The target is an AMMECR1 domain-containing protein from Pseudomonadota.

Target sequence: MWLAMLVMVCFSVLQKKQKRLLSCARASITQGLQGGWQREPPSLDKDEPGASFVTLTLQGRLRGCVGSLEVRQSLIVNVWQNAFNAAFRDSRFPPLDQEELGDVQIAISILTPALLLAADNEQDLLNKIRPGVDGLILEEGIHRATFLPSVWNTLPKSQDFLLHLKRKAGLADDYWSSSLKFTTYQTISFTE

Starting minibinder sequence: MTPKELVEKKASKYKGGIDFSFELEGNPAYALVYPKDKGYYTYYYVFIYYKKEIYPFSFRLPN

Predicted complex (target, then binder):
């Protein structure tokens, strides 16, 4: 079927891009161990701007995780820097050493662009956010808070998710105003 | 849960998907595709289960 072939080709291209990002992350860490690490990867074509988190695990346990929601530079450079920082500059862990390099597993989460989510009232918002899928950003004046999609794992009900997001933003549990601004985004995650 | 069930949960707002299985680099993959005709374009919303992850993406083609 032509549709099946097109889907397979598109997915193959997507997979190649993801493998390139994983290789970039591993190259950054390897260069960090060797010395002479630079803020940008050598001889890599820049891609579109993007934001990511790089997560390192060792034997199934968290070993480092660095990233941000803000898009400031090309995705490949963002991954390069986050990987280095996850390995060597996550204050919760000592710098990664050479003996750990072969055993560490790299995962990358890419953030989709944040898009305005229009909602007429709180119930409309609750109906539009998708548990297990959407990250949510709340803004009103100085009040700003963000939940990553992974927060659904601990707050699976939309009412609880929004309530705790309001608390994180410094707003009352039942607060609603037409001046509240919501944006959603998702993450695309892949691992070695 | 089966790959079909996992993908359908992720794609819960869509109905009438076209599904198929394939291999990529020796690993099984399961795809659900939801075509949505939007005038000049048909949008294809795709959910693929592959190596224990779900990959959502989309593309469009002119009608």
């Amino acid at each position: 079927m032509w549709l099946a072939m097109l889907v397979m080709v598109c997915f193959s291209v997507l997979q190649k891009k993801q493998k390139r990002l994983l290789s970039c992350a591993r190259a950054s860490i390897t260069q960090g161990l060797q010395g002479g690490w630079q803020r940008e990867p050598p001889s890599l074509d820049k891609d579109e701007p993007g934001a990511s988190f790089v997560t390192l695990t060792l034997q199934g346990r968290l070993r480092g995780c660095v990233g941000s929601l803000e898009v400031r530079q090309s995705l490949i450079v963002n991954v390069w820097q986050n990987a280095f920082n996850a390995a060597f500059r996550d204050s919760r862990f000592p710098p990664l050493d050479q003996e750990e390099l072969g055993d560490v597993q790299i995962a990358i989460s890419i953030l989709t662009p944040a898009l305005l989510l229009a909602a007429d009232n709180e119930q409309d918002l609750l109906n539009k956010i998708r548990p297990g899928v959407d990250g949510l950003i709340l803004e009103e004046g100085i009040h700003r808070a963000t939940f990553l999609p992974s927060v659904w794992n601990t707050l699976p009900k939309s009412q609880d998710f929004l309530l705790h997001l309001k608390r994180k933003a410094g707003l009352a549990d039942d607060y609603w105003s037409s001046s509240l601004k919501f944006t959603t985004y998702q993450t695309i995650s892949f691992t070695e | 849960m089966t790959p079909k069930e996992l993908v359908e949960k992720k794609a819960s707002k869509y109905k009438g998907g076209i599904d198929f299985s394939f291999e990529l680099e020796g690993n099984p993959a399961y795809a659900l595709v939801y075509p949505k005709d939007k005038g000049y374009y048909t949008y294809y919303y795709v959910f693929i289960y592959y190596k224990k992850e779900i990959y959502p993406f989309s593309f469009r083609l002119p009608n």

All structures and binding outcomes described here are computed predictions, not measurements.

The first round examines leucine in place of both Lys10 and Phe59 of the binder. Lys10, in the helix, only grazes target Gly132, while Phe59, on strand 4, rests against target Leu6 and Val7. Predicted binding is essentially unaffected, and the starting design remains the current lead. Leu10 makes no lasting contact, Leu59 meets target Leu6 and Cys10, and binder Val33 loses touch with target Leu3. A smaller hydrophobic side chain seems adequate at position 59.

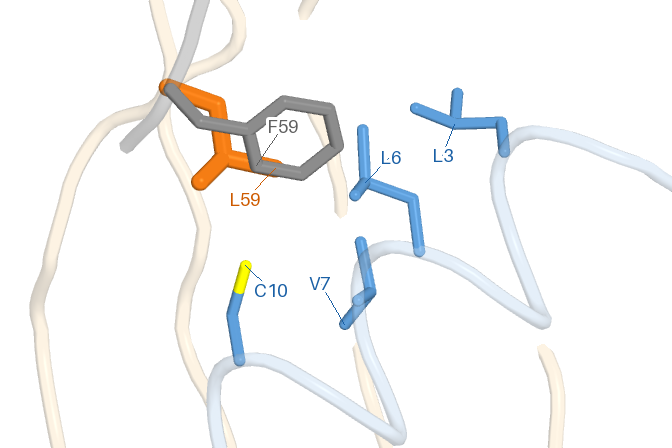
Leucine (orange) in place of binder Phe59 (gray), with target Leu3, Leu6, Val7 and Cys10 in blue. Throughout, dashed lines are the polar contacts of just the one model drawn; the text follows the consensus of the predictions, so the two can differ.

Round two puts aspartate in place of Glu25, a loop residue salt-bridged to target Lys19, and proline in place of Val46, which touches target Val7 from strand 3. Applied to the current lead, the pair is predicted to disfavor binding. No reliable complex emerges, so there are no new contacts to inspect. Proline is a plausible cause, since it lacks the backbone NH that strands use to pair.

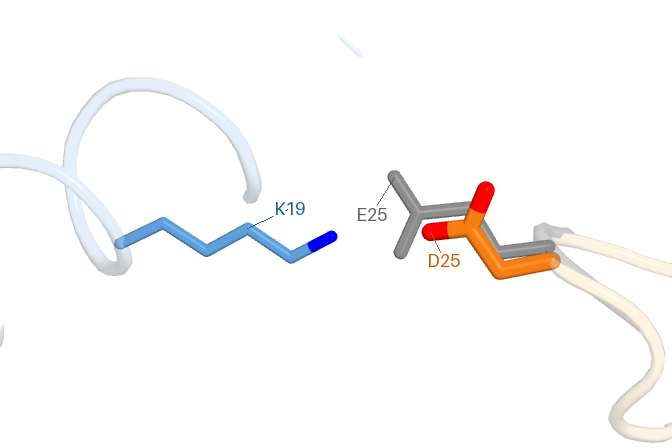
An overlay of aspartate in place of binder Glu25, near target Lys19.

Next come methionine in place of Phe22 and serine in place of Leu61. Phe22, on strand 1, lies against target Met8 and Phe11, and Leu61, on strand 4, against target Trp2. The prediction is that the binder probably holds less tightly. Its placement is uncertain, but losing either an aromatic face or a hydrophobic side chain could loosen the packing.

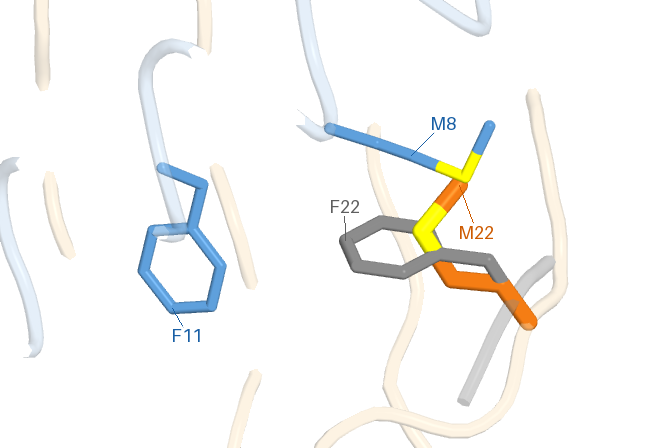
An overlay of methionine in place of binder Phe22, beside target Met8 and Phe11.

Round four tries glutamate in place of Lys13, a loop residue near the like charge of target Arg130, and tyrosine in place of Ala31, which brushes target Val7 from strand 2. With these mutations, the modelled binder appears to fall far short of the current lead, and it finds no dependable position. The charge reversal ought to relieve repulsion, so suspicion falls on tyrosine crowding a space suited to alanine, though neither mutation is tested alone.

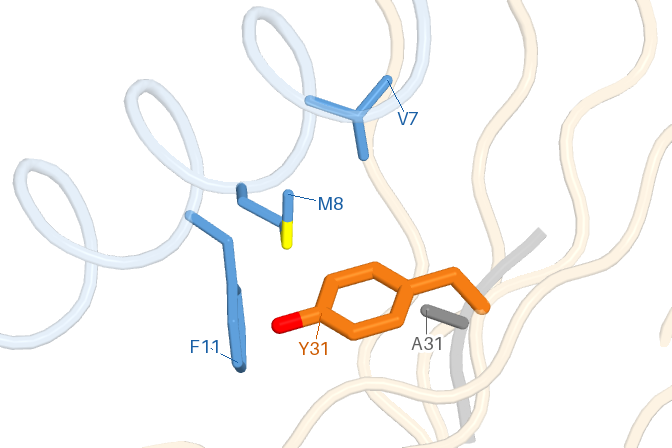
Tyrosine in place of binder Ala31, with target Val7, Met8 and Phe11.

Round five changes strand 4, with asparagine in place of Glu53, which has no stable target partner, and leucine in place of Phe57, which covers target Cys10 and Phe11. If both mutations are made, the binder is expected to bind about equally well. Asn53 stays unengaged, and Leu57 keeps only target Phe11, which may be the contact that matters more.

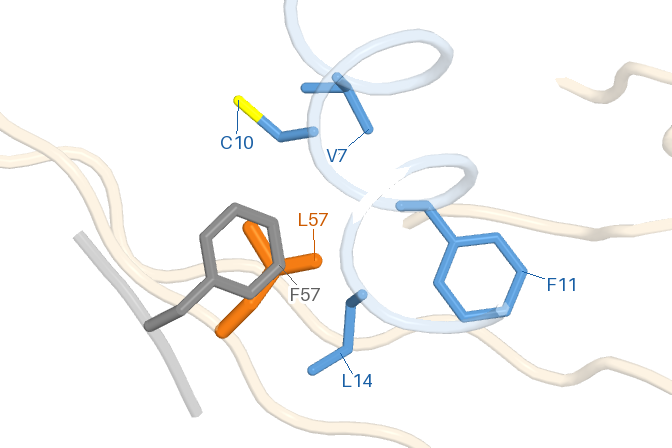
Leucine in place of binder Phe57, with target Val7, Cys10, Phe11 and Leu14.

Round six brings tryptophan in place of Phe20 and proline in place of Tyr50. Phe20, on strand 1, contacts target Ala4 and Val7, and Tyr50, on strand 3, contacts target Phe11 and Gln15. The computed consequence for complex formation is a large loss, with no trustworthy arrangement of the chains. Proline removes a contacting ring and probably disturbs the sheet, and the bulk of tryptophan may add to the trouble.

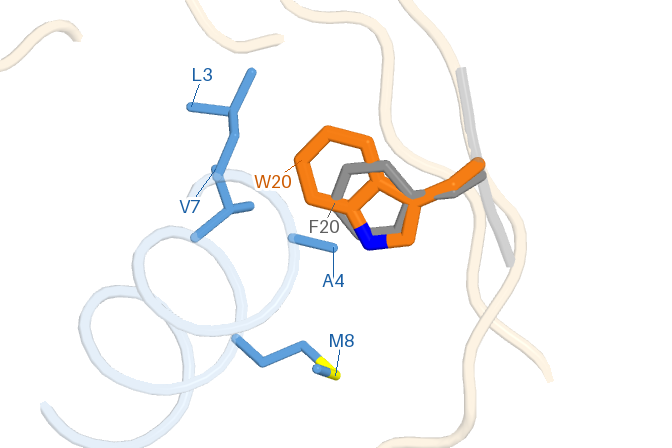
An overlay of tryptophan in place of binder Phe20, with target Leu3, Ala4, Val7 and Met8.

Round seven examines histidine in place of Leu24 and valine in place of Ile48. Leu24, on strand 1, touches target Phe11, Ser12 and Gln15, and Ile48, on strand 3, touches the same Phe11. Predicted binding is enhanced, and this variant becomes the current lead.

Both new residues keep target Phe11, and His24 keeps target Ser12 but gives up Gln15. The binder shifts, and its Tyr55 now packs against and hydrogen-bonds to that glutamine. The salt bridge to target Lys19 passes from binder Glu25 to Glu53. The gain may come from a better seating of strand 4, though it cannot be assigned to either mutation alone.

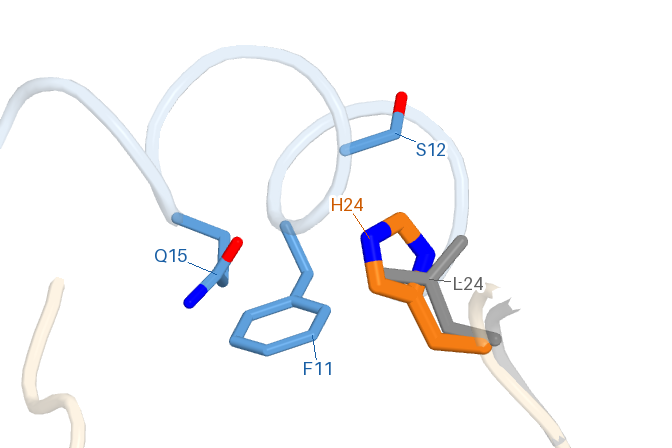
An overlay of histidine in place of binder Leu24, with target Phe11, Ser12 and Gln15.

Round eight puts glutamine in place of Glu53, now paired with target Lys19, and tyrosine in place of Pro56, whose backbone on strand 4 hydrogen-bonds to target Gln18. Applied to the current lead, the pair is computed to be roughly neutral and is not kept. Gln53 lies against target Thr191 and hydrogen-bonds to its backbone, while Tyr56 finds no partner. As the binder shifts, its Ser58 loses a backbone hydrogen bond with target Ser189, and its Glu25 regains target Lys19. The exchanges plausibly cancel.

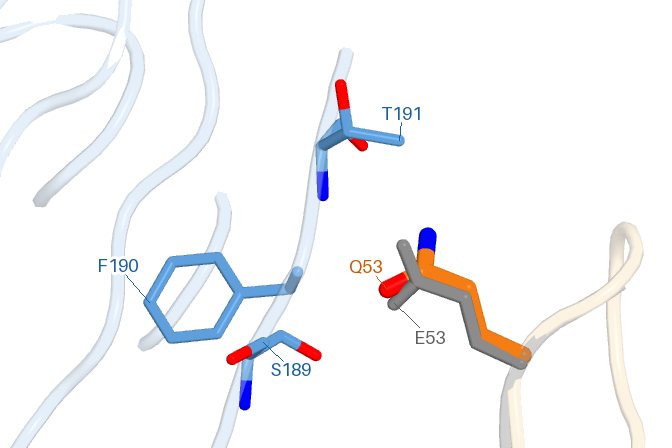
An overlay of glutamine in place of binder Glu53, with target Ser189, Phe190 and Thr191.

Round nine tries tyrosine in place of His24, which sits on target Phe11 and Ser12, and asparagine in place of Pro56, the partner of target Gln18. By prediction, the binder probably holds about as tightly as the current lead. Tyr24 adds target Gln15 to its contacts without evident benefit. Asn56 preserves the bond to target Gln18, presumably because that bond uses the binder's backbone.

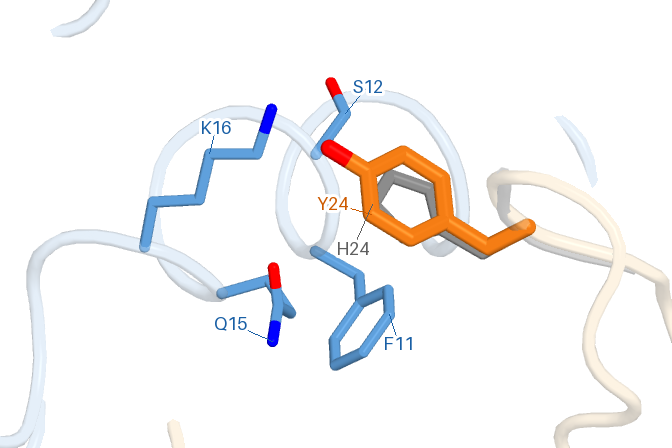
An overlay of tyrosine in place of binder His24, with target Phe11, Ser12, Gln15 and Lys16.

Round ten has valine in place of Phe22, the ring against target Met8 and Phe11, and asparagine in place of Tyr41, a strand 3 residue without regular target contact. With these mutations, the modelled binder appears to underperform the current lead badly and cannot be placed reliably. Taken with the methionine variant, this suggests that position 22 needs a broad ring, although each variant carries a second mutation.

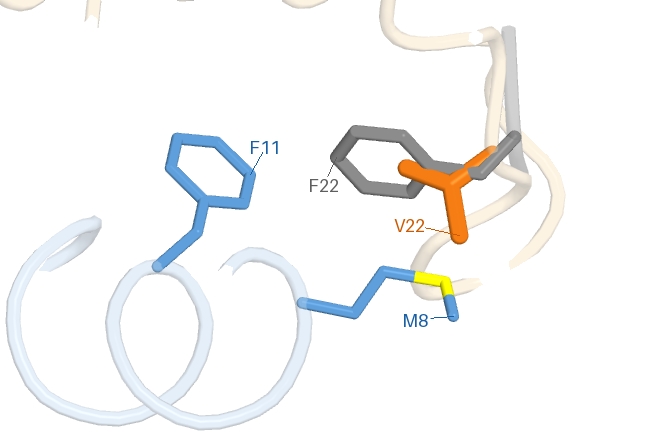
An overlay of valine in place of binder Phe22, beside target Met8 and Phe11.

Round eleven puts asparagine in place of Tyr40, an unengaged loop residue, and threonine in place of Ser58, whose backbone pairs with that of target Ser189. If both are made, the binder is expected to bind about as well as before. Neither new residue holds on to the target. The binder shifts, losing hydrogen bonds to target Gln15 and Gln18 as well, while binder Glu25 takes over target Lys19. These polar contacts seem dispensable.

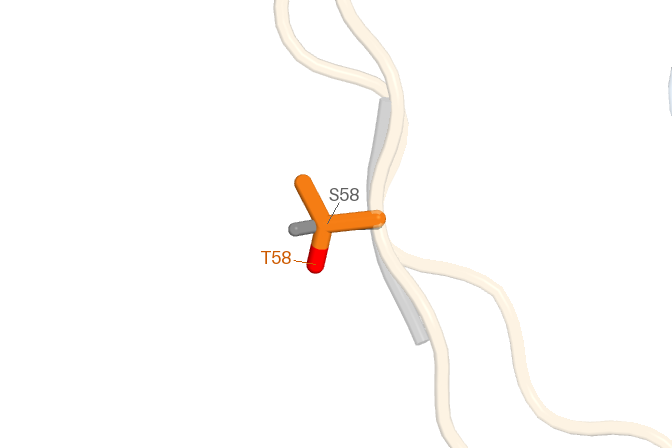
An overlay of threonine in place of binder Ser58.

Round twelve combines lysine in place of binder Leu6, a helix residue with no consistent target contact, and asparagine in place of Pro56, which bonds to target Gln18. The computed consequence for complex formation is no real difference. Lys6 stays unengaged and Asn56 again keeps the backbone bond, which probably explains the tolerance. Binder Tyr44 loses target Trp2 at no apparent cost.

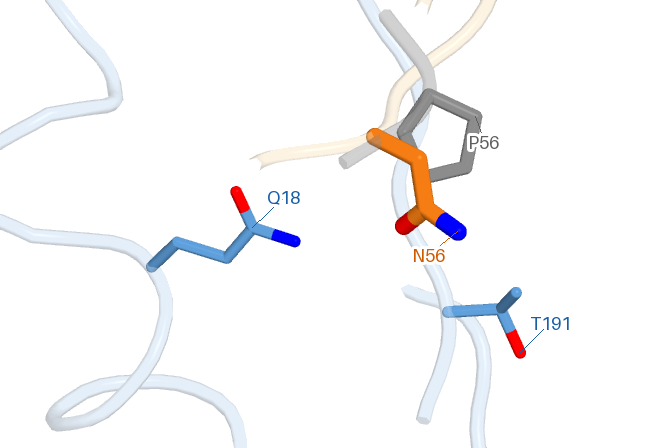
Asparagine in place of binder Pro56, with target Gln18 and Thr191.

Round thirteen examines valine in place of Phe57 and tryptophan in place of Phe59. In the current lead, the first covers target Cys10, Phe11 and Leu14, and the second target Leu3, Leu6 and Val7. Predicted binding is diminished. Val57 reaches only target Cys10, and Trp59 lies on target Leu6, Val7 and Cys10. The binder shifts, and its Tyr55 leaves target Gln15. Since the tolerated leucine at position 57 retains target Phe11, valine may simply be too short, though tryptophan could share the blame.

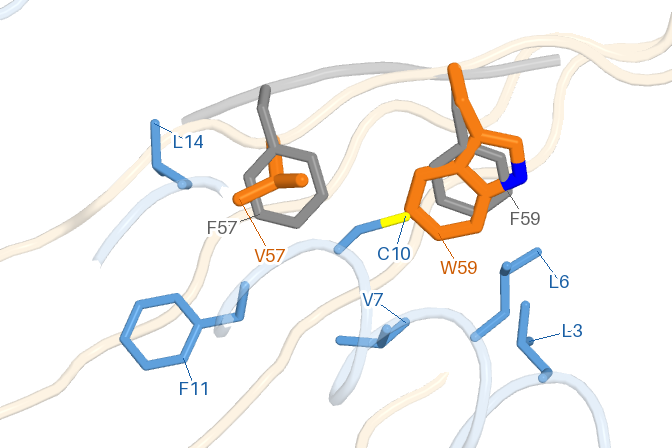
An overlay of valine in place of binder Phe57 and tryptophan in place of binder Phe59, with target Leu3, Leu6, Val7, Cys10, Phe11 and Leu14.

Round fourteen brings tryptophan in place of Phe22, which contacts target Met8 and Phe11, and leucine in place of Glu53, which pairs with target Lys19. Applied to the current lead, they are predicted to be about neutral. Trp22 keeps both contacts, supporting the idea that an aromatic face is what counts there. Leu53 only skims target Ser189 through Thr191. The shifted binder sheds hydrogen bonds, perhaps offset by its Glu25 returning to target Lys19.

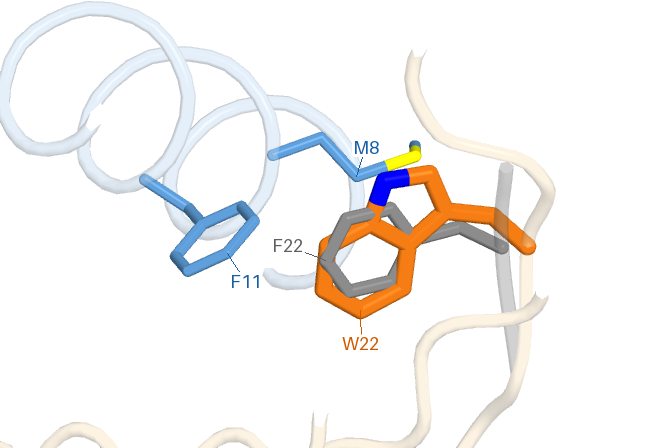
An overlay of tryptophan in place of binder Phe22, beside target Met8 and Phe11.

Round fifteen tries glutamate in place of Val33, which touches target Leu3 from strand 2, and tryptophan in place of the unengaged Tyr40. The prediction is that the binder probably holds far less tightly, and no convincing complex forms. Burying a charge beside a leucine would be costly, which is one likely explanation, but an effect of the bulky tryptophan cannot be excluded.

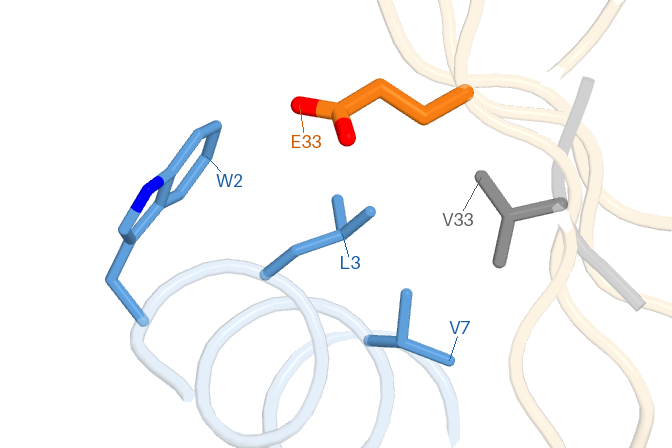
An overlay of glutamate in place of binder Val33, with target Trp2, Leu3 and Val7.

Round sixteen puts glutamate in place of Pro28, a strand 2 residue with no settled target contact, and lysine in place of Glu53, the partner of target Lys19. With these mutations, the modelled binder appears to match the current lead. Glu28 stays unengaged, and Lys53 grazes target Phe190 and Thr191. The binder again shifts and loses hydrogen bonds while its Glu25 picks up target Lys19, which may be why even a charge reversal is tolerated.

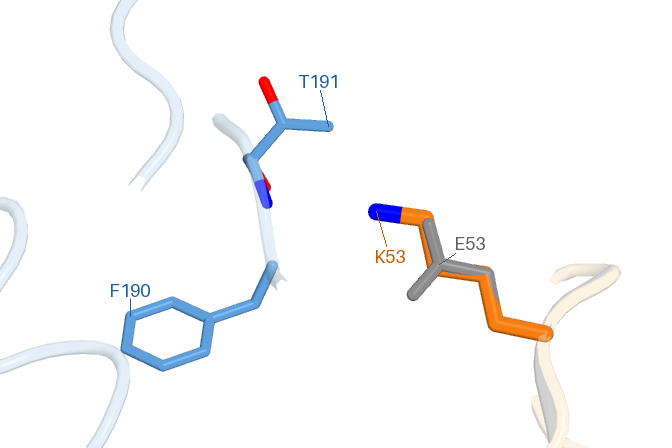
An overlay of lysine in place of binder Glu53, with target Phe190 and Thr191.

Round seventeen has aspartate in place of Tyr40, in the loop, and threonine in place of Tyr43, on strand 3. Neither tyrosine has a lasting target contact. If both mutations are made, the binder is expected to bind far better, and this variant becomes the current lead.

Asp40 now rests on target Pro131, while Thr43 remains unengaged. Binder Tyr41 settles against target Gly132, binder Arg60 hydrogen-bonds to that glycine's backbone, and binder Pro62 meets target Arg130. Contacts from binder Val33 to target Leu3 and from binder Tyr44 to target Trp2 disappear. The mutations may let this end of the sheet approach the target's loop. Smaller size at position 40 seems insufficient, since the asparagine variant shows no gain, so the negative charge or Thr43 may contribute.

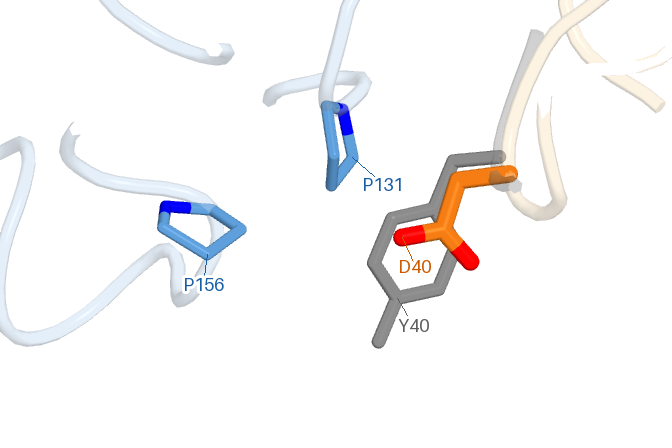
An overlay of aspartate in place of binder Tyr40, with target Pro131 and Pro156.

The best design overall carries His24, Asp40, Thr43 and Val48, and is predicted to bind far better than the start.

Its sequence: MTPKELVEKKASKYKGGIDFSFEHEGNPAYALVYPKDKGDYTTYYVFVYYKKEIYPFSFRLPN

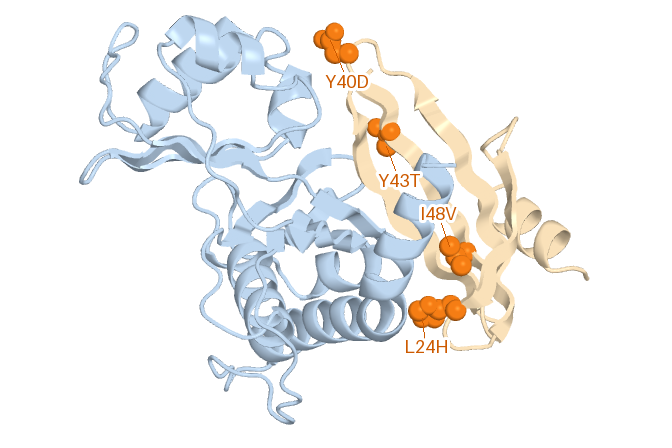
The whole final complex, with the target pale blue, the binder pale orange and the side chains that differ from the start as orange spheres.

Against this target, the predictions favor a sheet that lays a hydrophobic face along the helix around target Val7 and Phe11. Binder Phe20, Val46 and Phe59 cover the valine, while binder Phe22, His24, Val48, Tyr50, Tyr55 and Phe57 surround the phenylalanine. Because the mutations come in pairs, individual preferences are inferences. Binder position 22 appears to need an aromatic ring, positions 57 and 59 accept phenylalanine or leucine, and position 24 accepts histidine or tyrosine alongside Val48.

The predictions also favor reaching the target loop from Arg130 to Val133 through binder Asp40, Tyr41, Arg60 and Pro62, an arrangement seen with Asp40 and Thr43 together. The polar rim is more forgiving: the best design pairs binder Glu25 with target Lys16 and binder Glu53 with target Lys19, yet position 53 tolerates polar, hydrophobic and positive side chains. What the predictions suggest avoiding in the binder is proline at strand positions 46 and 50, bulk at 31, charge at 33, and a side chain as short as valine at 22 or 57.